The target is DUF222 domain-containing protein.

Target sequence: MTWDAYNRRKETLRDMLAIADERRDVTLTELLDTLDGDHLAFANETELLFDLQMAWFQRLSGQMDRLVTEGQETPELMAVTAWVDTAAQMPGARALLDSHRNDPALAKAFAKELSFLAMSAGVPMNHPDRTDHGRRIMDSARESAITPVVSVKEPADESQHGLMARLRSVIAA

Starting minibinder sequence: MTREEALDKAYQIADEKGITSQREILKIFLILSREAGIPPPYAYLMFLLEDEEVLELMEEVENL

This is the structural model for those sequences.
Amino acid sequence: MTWDAYNRRKETLRDMLAIADERRDVTLTELLDTLDGDHLAFANETELLFDLQMAWFQRLSGQMDRLVTEGQETPELMAVTAWVDTAAQMPGARALLDSHRNDPALAKAFAKELSFLAMSAGVPMNHPDRTDHGRRIMDSARESAITPVVSVKEPADESQHGLMARLRSVIAA
Amino acid sequence: MTREEALDKAYQIADEKGITSQREILKIFLILSREAGIPPPYAYLMFLLEDEEVLELMEEVENL
Repeated sequence: MTWDAYNRRKETLRDMLAIADERRDVTLTELLDTLDGDHLAFANETELLFDLQMAWFQRLSGQMDRLVTEGQETPELMAVTAWVDTAAQMPGARALLDSHRNDPALAKAFAKELSFLAMSAGVPMNHPDRTDHGRRIMDSARESAITPVVSVKEPADESQHGLMARLRSVIAA
Repeated sequence: MTREEALDKAYQIADEKGITSQREILKIFLILSREAGIPPPYAYLMFLLEDEEVLELMEEVENL
């Protein structure tokens, strides 16, 4: 991929993610038609879906890096916290990825995420049980999160307060 | 230098050198990350490469 093509995809995806965070019902087709109608950045929905998973994965890695630097949690709790924090920061991408979770185009990328979560928790990258361990981490993260909401624009009420308290308890081990 | 800046620079360097291989672009990215003191970009490498390739690339750069 050339520098110009790389840059075009990166900028287009950033704009699409901003729309997805604002409009939780937006579809991949709608994002393509609205922001990449000439298909210069993405040839089809499969390419966009792949780059959504990569953007998610990059943000997850960044949260993991932060938590490692802070050194406040066990490796496994750190991985759970990183996933929860990423979901809170990228609710639109998470929603789109969840609605396509059974798409064969994501199967390999999803397995890579599970391996990354396991590795972050101390499981060797080539361990035969790494995806099972990663799945347990992901399940724990999903159970810990009520919804992927990062905004507190509305007055704090018990439902929003409870979510933030739960997120803080996962982070503050 | 941020991880995004390092990745951008890796694509720029690869483009200037006529390098089109994803593995070689990621090698440049890994080297730049190491030089900048940024944690290894495991997620990016794991997303784009087979697990054996990631391990080989990490070892190759460690020996530089």

Every structure and outcome here comes from computer prediction, with nothing measured in the laboratory.

Q: What does D8I+Y44F+L48K+E50S do to the starting binder, our first parent?

A: Predicted binding is greatly reduced. In the parent, D8 and E50 form salt bridges with target K10 and K108, while L48 rests against target F50 and M54. The variant cannot be placed reliably. Losing two acids and putting a charge on a hydrophobic patch could both contribute.

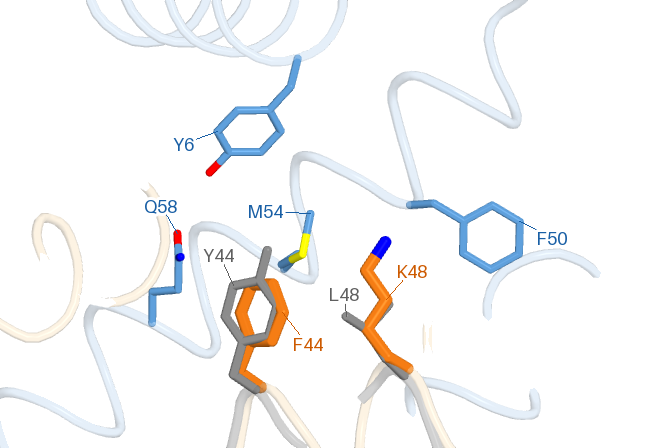
Binder swaps Y44F+L48K near target F50, M54 and Q58, with old side chains gray, new ones orange and target residues blue. Here and below, any dashes link polar atoms that lie close in one sampled model; the discussion ignores those that don't recur across predictions.

Q: How does R3F+L7V+F47L+E50V fare?

A: Predicted affinity decreases sharply, leaving no dependable model of the complex. The swaps remove the partners of target D65 and K108, and shrink binder F47, whose ring lies among target F50, Q53, M54, F57 and A109. Their separate costs are unknown.

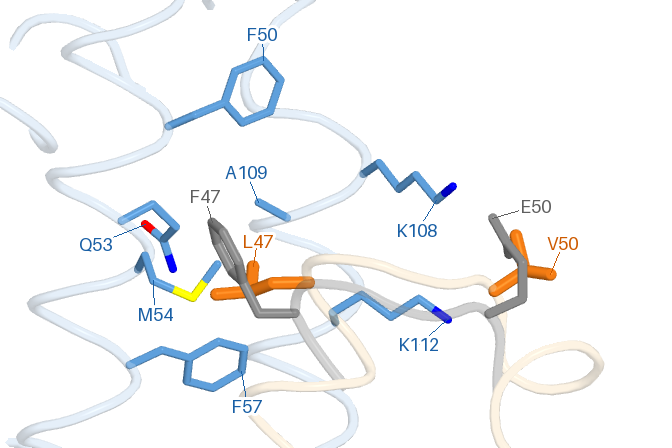
Binder swaps F47L+E50V near target F50, F57 and K108.

Q: What about A43T alone?

A: This variant is predicted to bind worse. Binder A43 fits against target F57 and F116. Threonine's placement is uncertain, but its branched, polar side chain probably suits this aromatic spot less than a methyl group does.

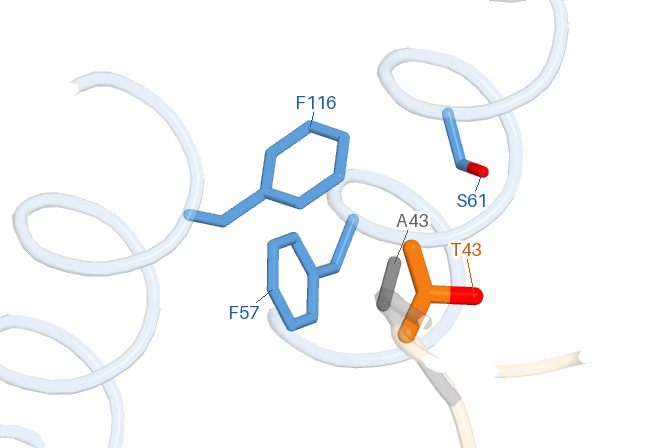
Binder swap A43T near target F57, S61 and F116.

Q: What follows from D8N+D15L+F47A?

A: Predicted binding is much reduced, with no trustworthy bound structure. Alanine strips away the ring of binder F47, and asparagine cannot keep D8's salt bridge to target K10. Either loss could matter, as could replacing binder D15 beside target W3.

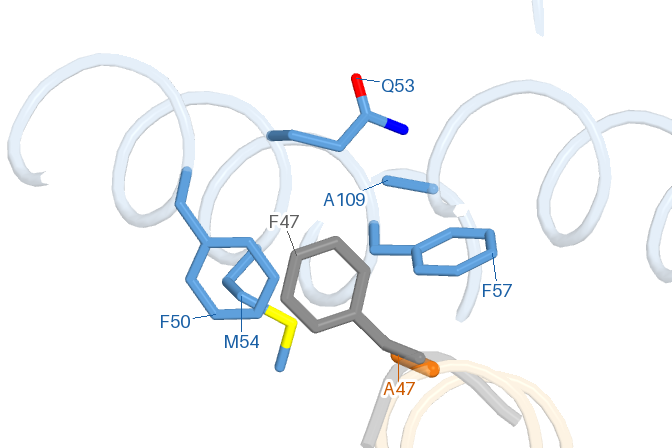
Binder swap F47A near target F50, M54 and F57.

Q: How does Y44F+V54R compare with the parent?

A: Predicted affinity decreases. Binder F44 keeps tyrosine's contacts with target M54 and Q58, but binder R54 only grazes target M125, where valine sat snugly. Although binder F47 gains a backbone hydrogen bond, other contacts disappear, including binder D51's salt bridge to target K112. Arginine seems the likelier cause, though it is not tested alone.

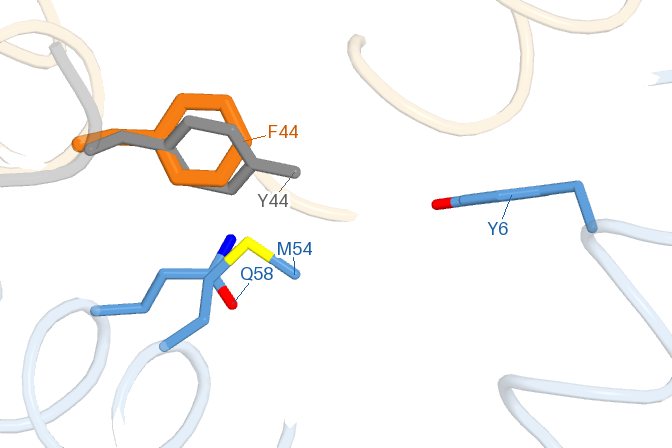
Binder swap Y44F near target Y6, M54 and Q58.

Q: What happens with K9R+Y42M?

A: Predicted binding is improved, and this variant becomes the parent. Binder Y42 lay against target M119, whereas M42 also reaches target F116, perhaps because a flexible hydrophobic chain follows this surface better. Binder R3 gains a hydrogen bond to target S61. Position 9 has no lasting target contact either way, but may contribute indirectly.

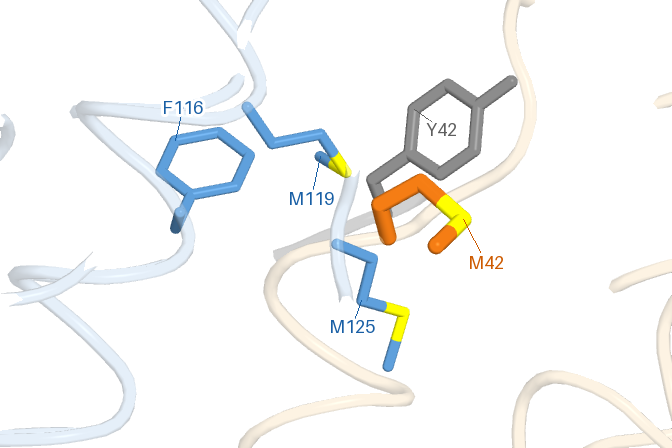
Binder swap Y42M near target F116, M119 and M125.

Q: What is the effect of R3H+S21T+P40I+A43G?

A: Predicted affinity increases, so all four swaps are kept. The contacts do not explain why. Binder H3 gives up arginine's salt bridge to target D65 and hydrogen bond to target S61, while G43 only brushes target F57, S61 and F116. Binder loop positions 21 and 40 make no steady contact before or after.

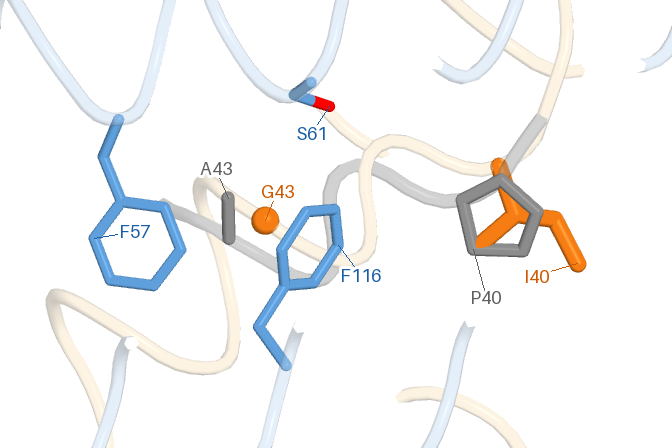
Binder swaps A43G+P40I with target F57, S61 and F116.

Q: How does the parent respond to E52D?

A: Predicted binding is essentially unchanged, and the parent keeps E52. Neither acid engages the target steadily from this spot on the binder's fourth helix, which may be why length matters little.

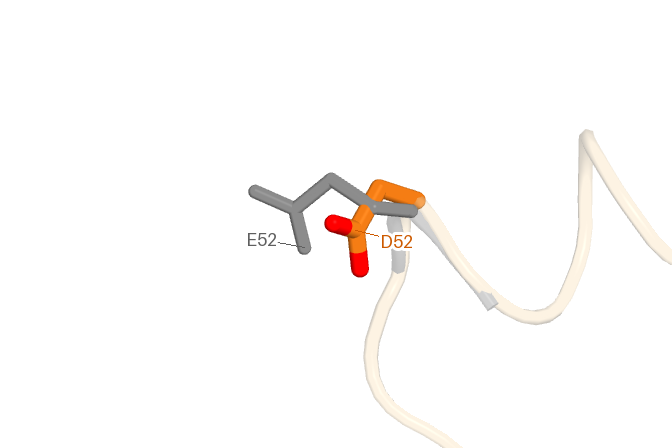
Binder swap E52D, with no target residue near enough to draw.

Q: What does Y11F+M42Q+M46R+L49F do?

A: The variant is predicted to bind far worse, and its position on the target is unresolved. In the parent, M46 nestles among target S115, F116, M119 and M125, and M42 also meets target M119. Arginine and glutamine plausibly suit this largely nonpolar surface poorly, though the other swaps may add to the loss.

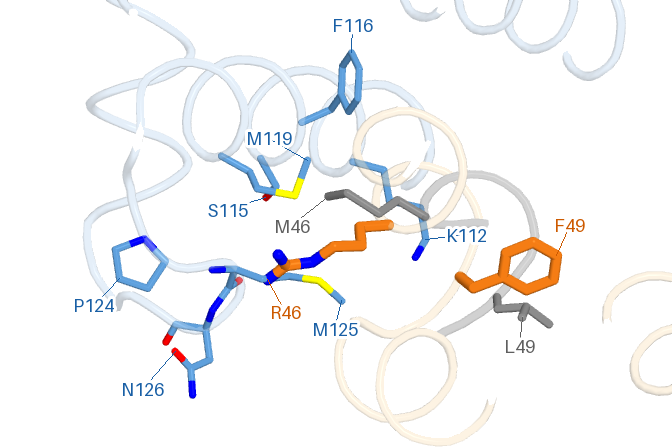
Binder swaps M46R+L49F, laid onto the parent's pose, near target K112, F116, M119 and M125.

Q: And Y11R+Y44K+V54N?

A: Predicted affinity decreases steeply. Binder Y11 ordinarily leans on target Y6, binder Y44 on target M54 and Q58, and binder V54 on target M125. No reliable new contacts emerge, but turning all three charged or polar probably weakens packing in several places.

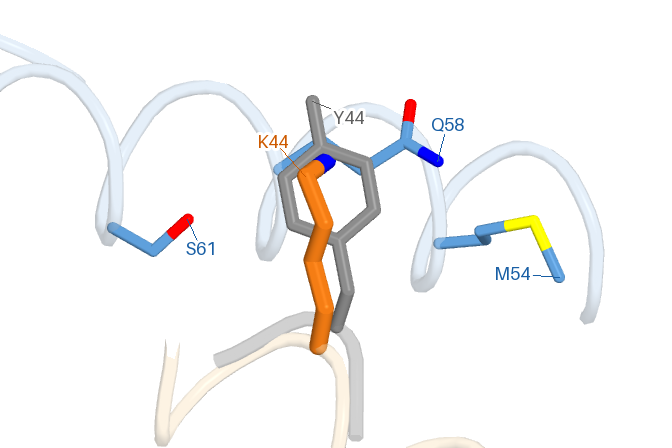
Binder swap Y44K near target M54, Q58 and S61.

Q: What comes of H3R+M42Y+G43D+M46V?

A: Predicted binding is greatly reduced, even though binder R3 regains its salt bridge to target D65. Binder Y42 loses hold of target M119, and D43 sets a charge against target F116. Binder V46 contacts only target K112, abandoning the patch methionine covered. One restored salt bridge apparently cannot offset this disrupted packing.

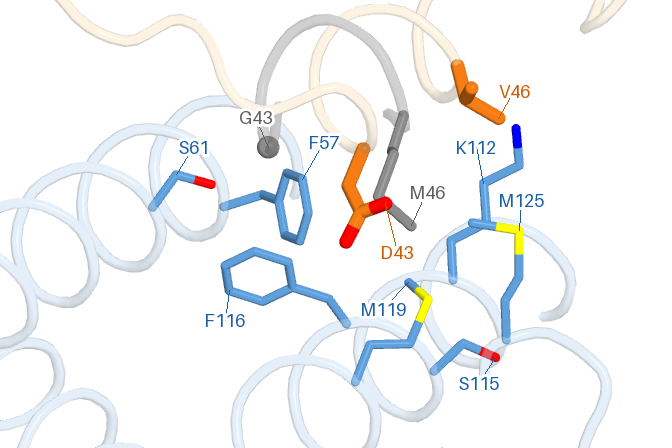
Binder swaps M46V+G43D near target F57, K112, F116 and M119.

Q: How does M46Q+F47S+V54I turn out?

A: It is predicted to bind much worse and finds no convincing placement. Binder M46 and F47, neighbors on the third helix, both become polar. That likely sacrifices hydrophobic packing on both sides, around target F116 and F57, although V54I's share is unknown.

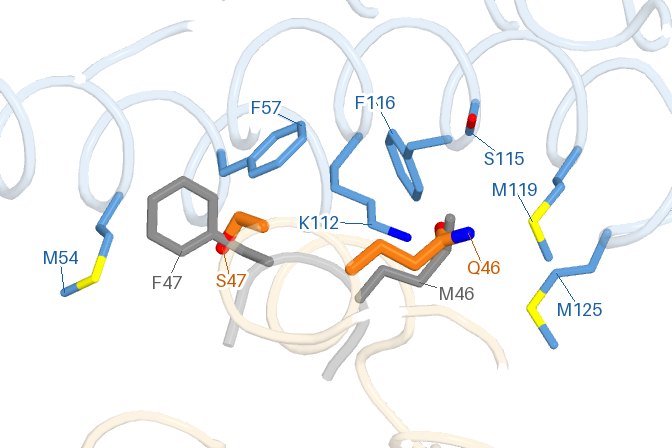
Binder swaps M46Q+F47S near target M54, F57, F116 and M119.

Q: What does M46E do by itself?

A: Predicted affinity decreases sharply, singling out binder position 46 as important. The variant's bound structure is uncertain, but glutamate would presumably have to shed water to occupy methionine's place among target F116, M119 and M125, which cannot balance its charge.

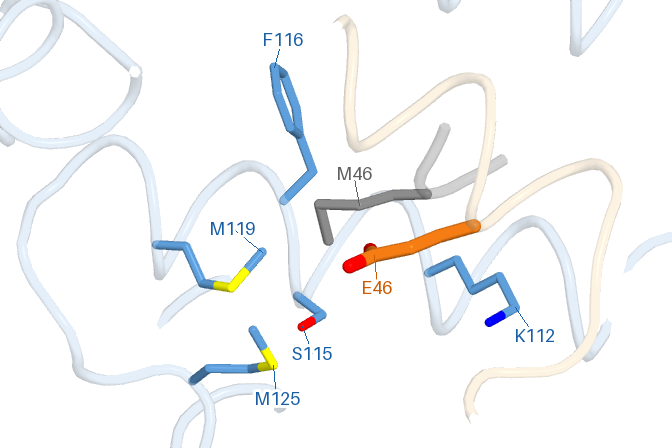
Binder swap M46E near target S115, F116, M119 and M125.

Q: What about I38L?

A: The variant is predicted to bind better and becomes the parent. Neither side chain holds a target contact from this binder loop, so the contacts offer no explanation. A change in how the loop settles is one possibility.

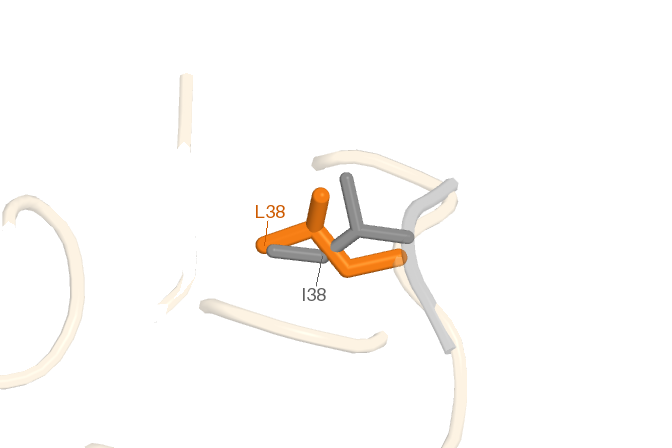
Binder swap I38L, with no target residue near enough to draw.

Q: How does F29M+Y44E+D51E fare?

A: Predicted binding is improved, and all three swaps are carried forward. Binder E44 lies against target M54 and Q58 as tyrosine did, so a ring appears dispensable there. Binder E51 retains contact with target M125 and the salt bridge to R130, but loses the bridge to target K112, which gains a backbone hydrogen bond with binder F47. Binder position 29 still has no steady target contact. No single swap can be credited.

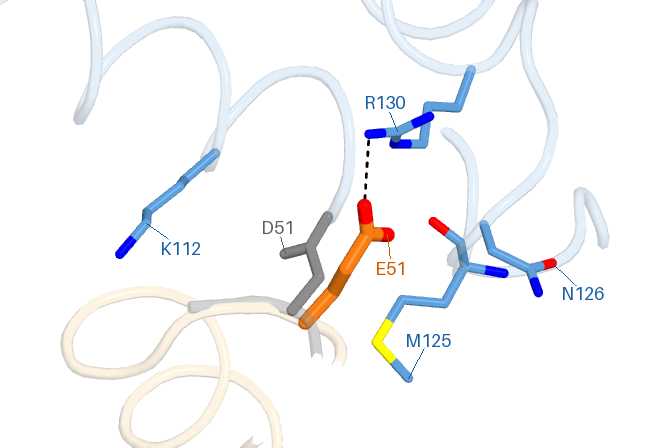
Binder swap D51E near target K112, M125 and R130.

Q: What happens with Y11R+Q12I+L48A+E50V?

A: Predicted binding is much reduced, and no dependable complex results. The swaps remove the binder's ring beside target Y6, alter its contact with target W3, trim its leucine against target F50 and M54, and take away the acid paired with target K108. Any of these may contribute.

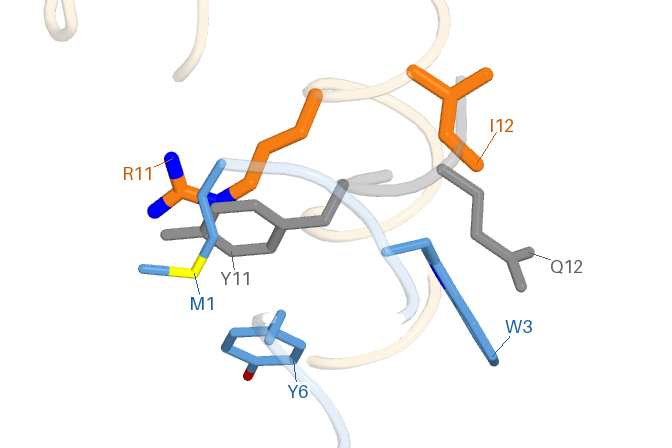
Binder swaps Y11R+Q12I near target M1, W3 and Y6.

The best design overall carries R3H+K9R+S21T+F29M+I38L+P40I+Y42M+A43G+Y44E+D51E and is predicted to bind far better than the start.

Its sequence is: MTHEEALDRAYQIADEKGITTQREILKIMLILSREAGLPIPMGELMFLLEEEEVLELMEEVENL

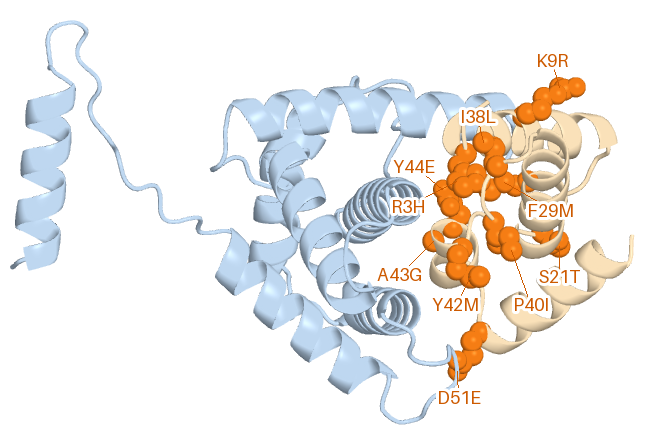
The whole final complex, with the target pale blue, the binder pale orange and side chains that differ from the start as orange spheres.

For this target, the predictions favor a hydrophobic center on the binder's third helix. Binder M46, whose importance is best established, covers target F116, M119 and M125, with flexible M42 alongside. Binder F47 and L48 supply a ring and an aliphatic chain for the patch around target F50 and M54. Position 43 does best when tiny, while 44 accepts glutamate.

Around that center, the favored design sets binder L7 and Y11 against target Y6, binder Q12 and D15 against target W3, and nonpolar binder V54 and L55 against target M125. Binder acids meet the target's positive charges: E4 and D8 with K10, E50 with K108, and E51 with R130. These assignments are less certain, since none is tested alone.

The predictions argue against charge at binder position 46 and a larger side chain at 43. From combined swaps, they also suggest avoiding small or polar replacements at 47 and 48, and charged or strongly polar ones at 11 and 54.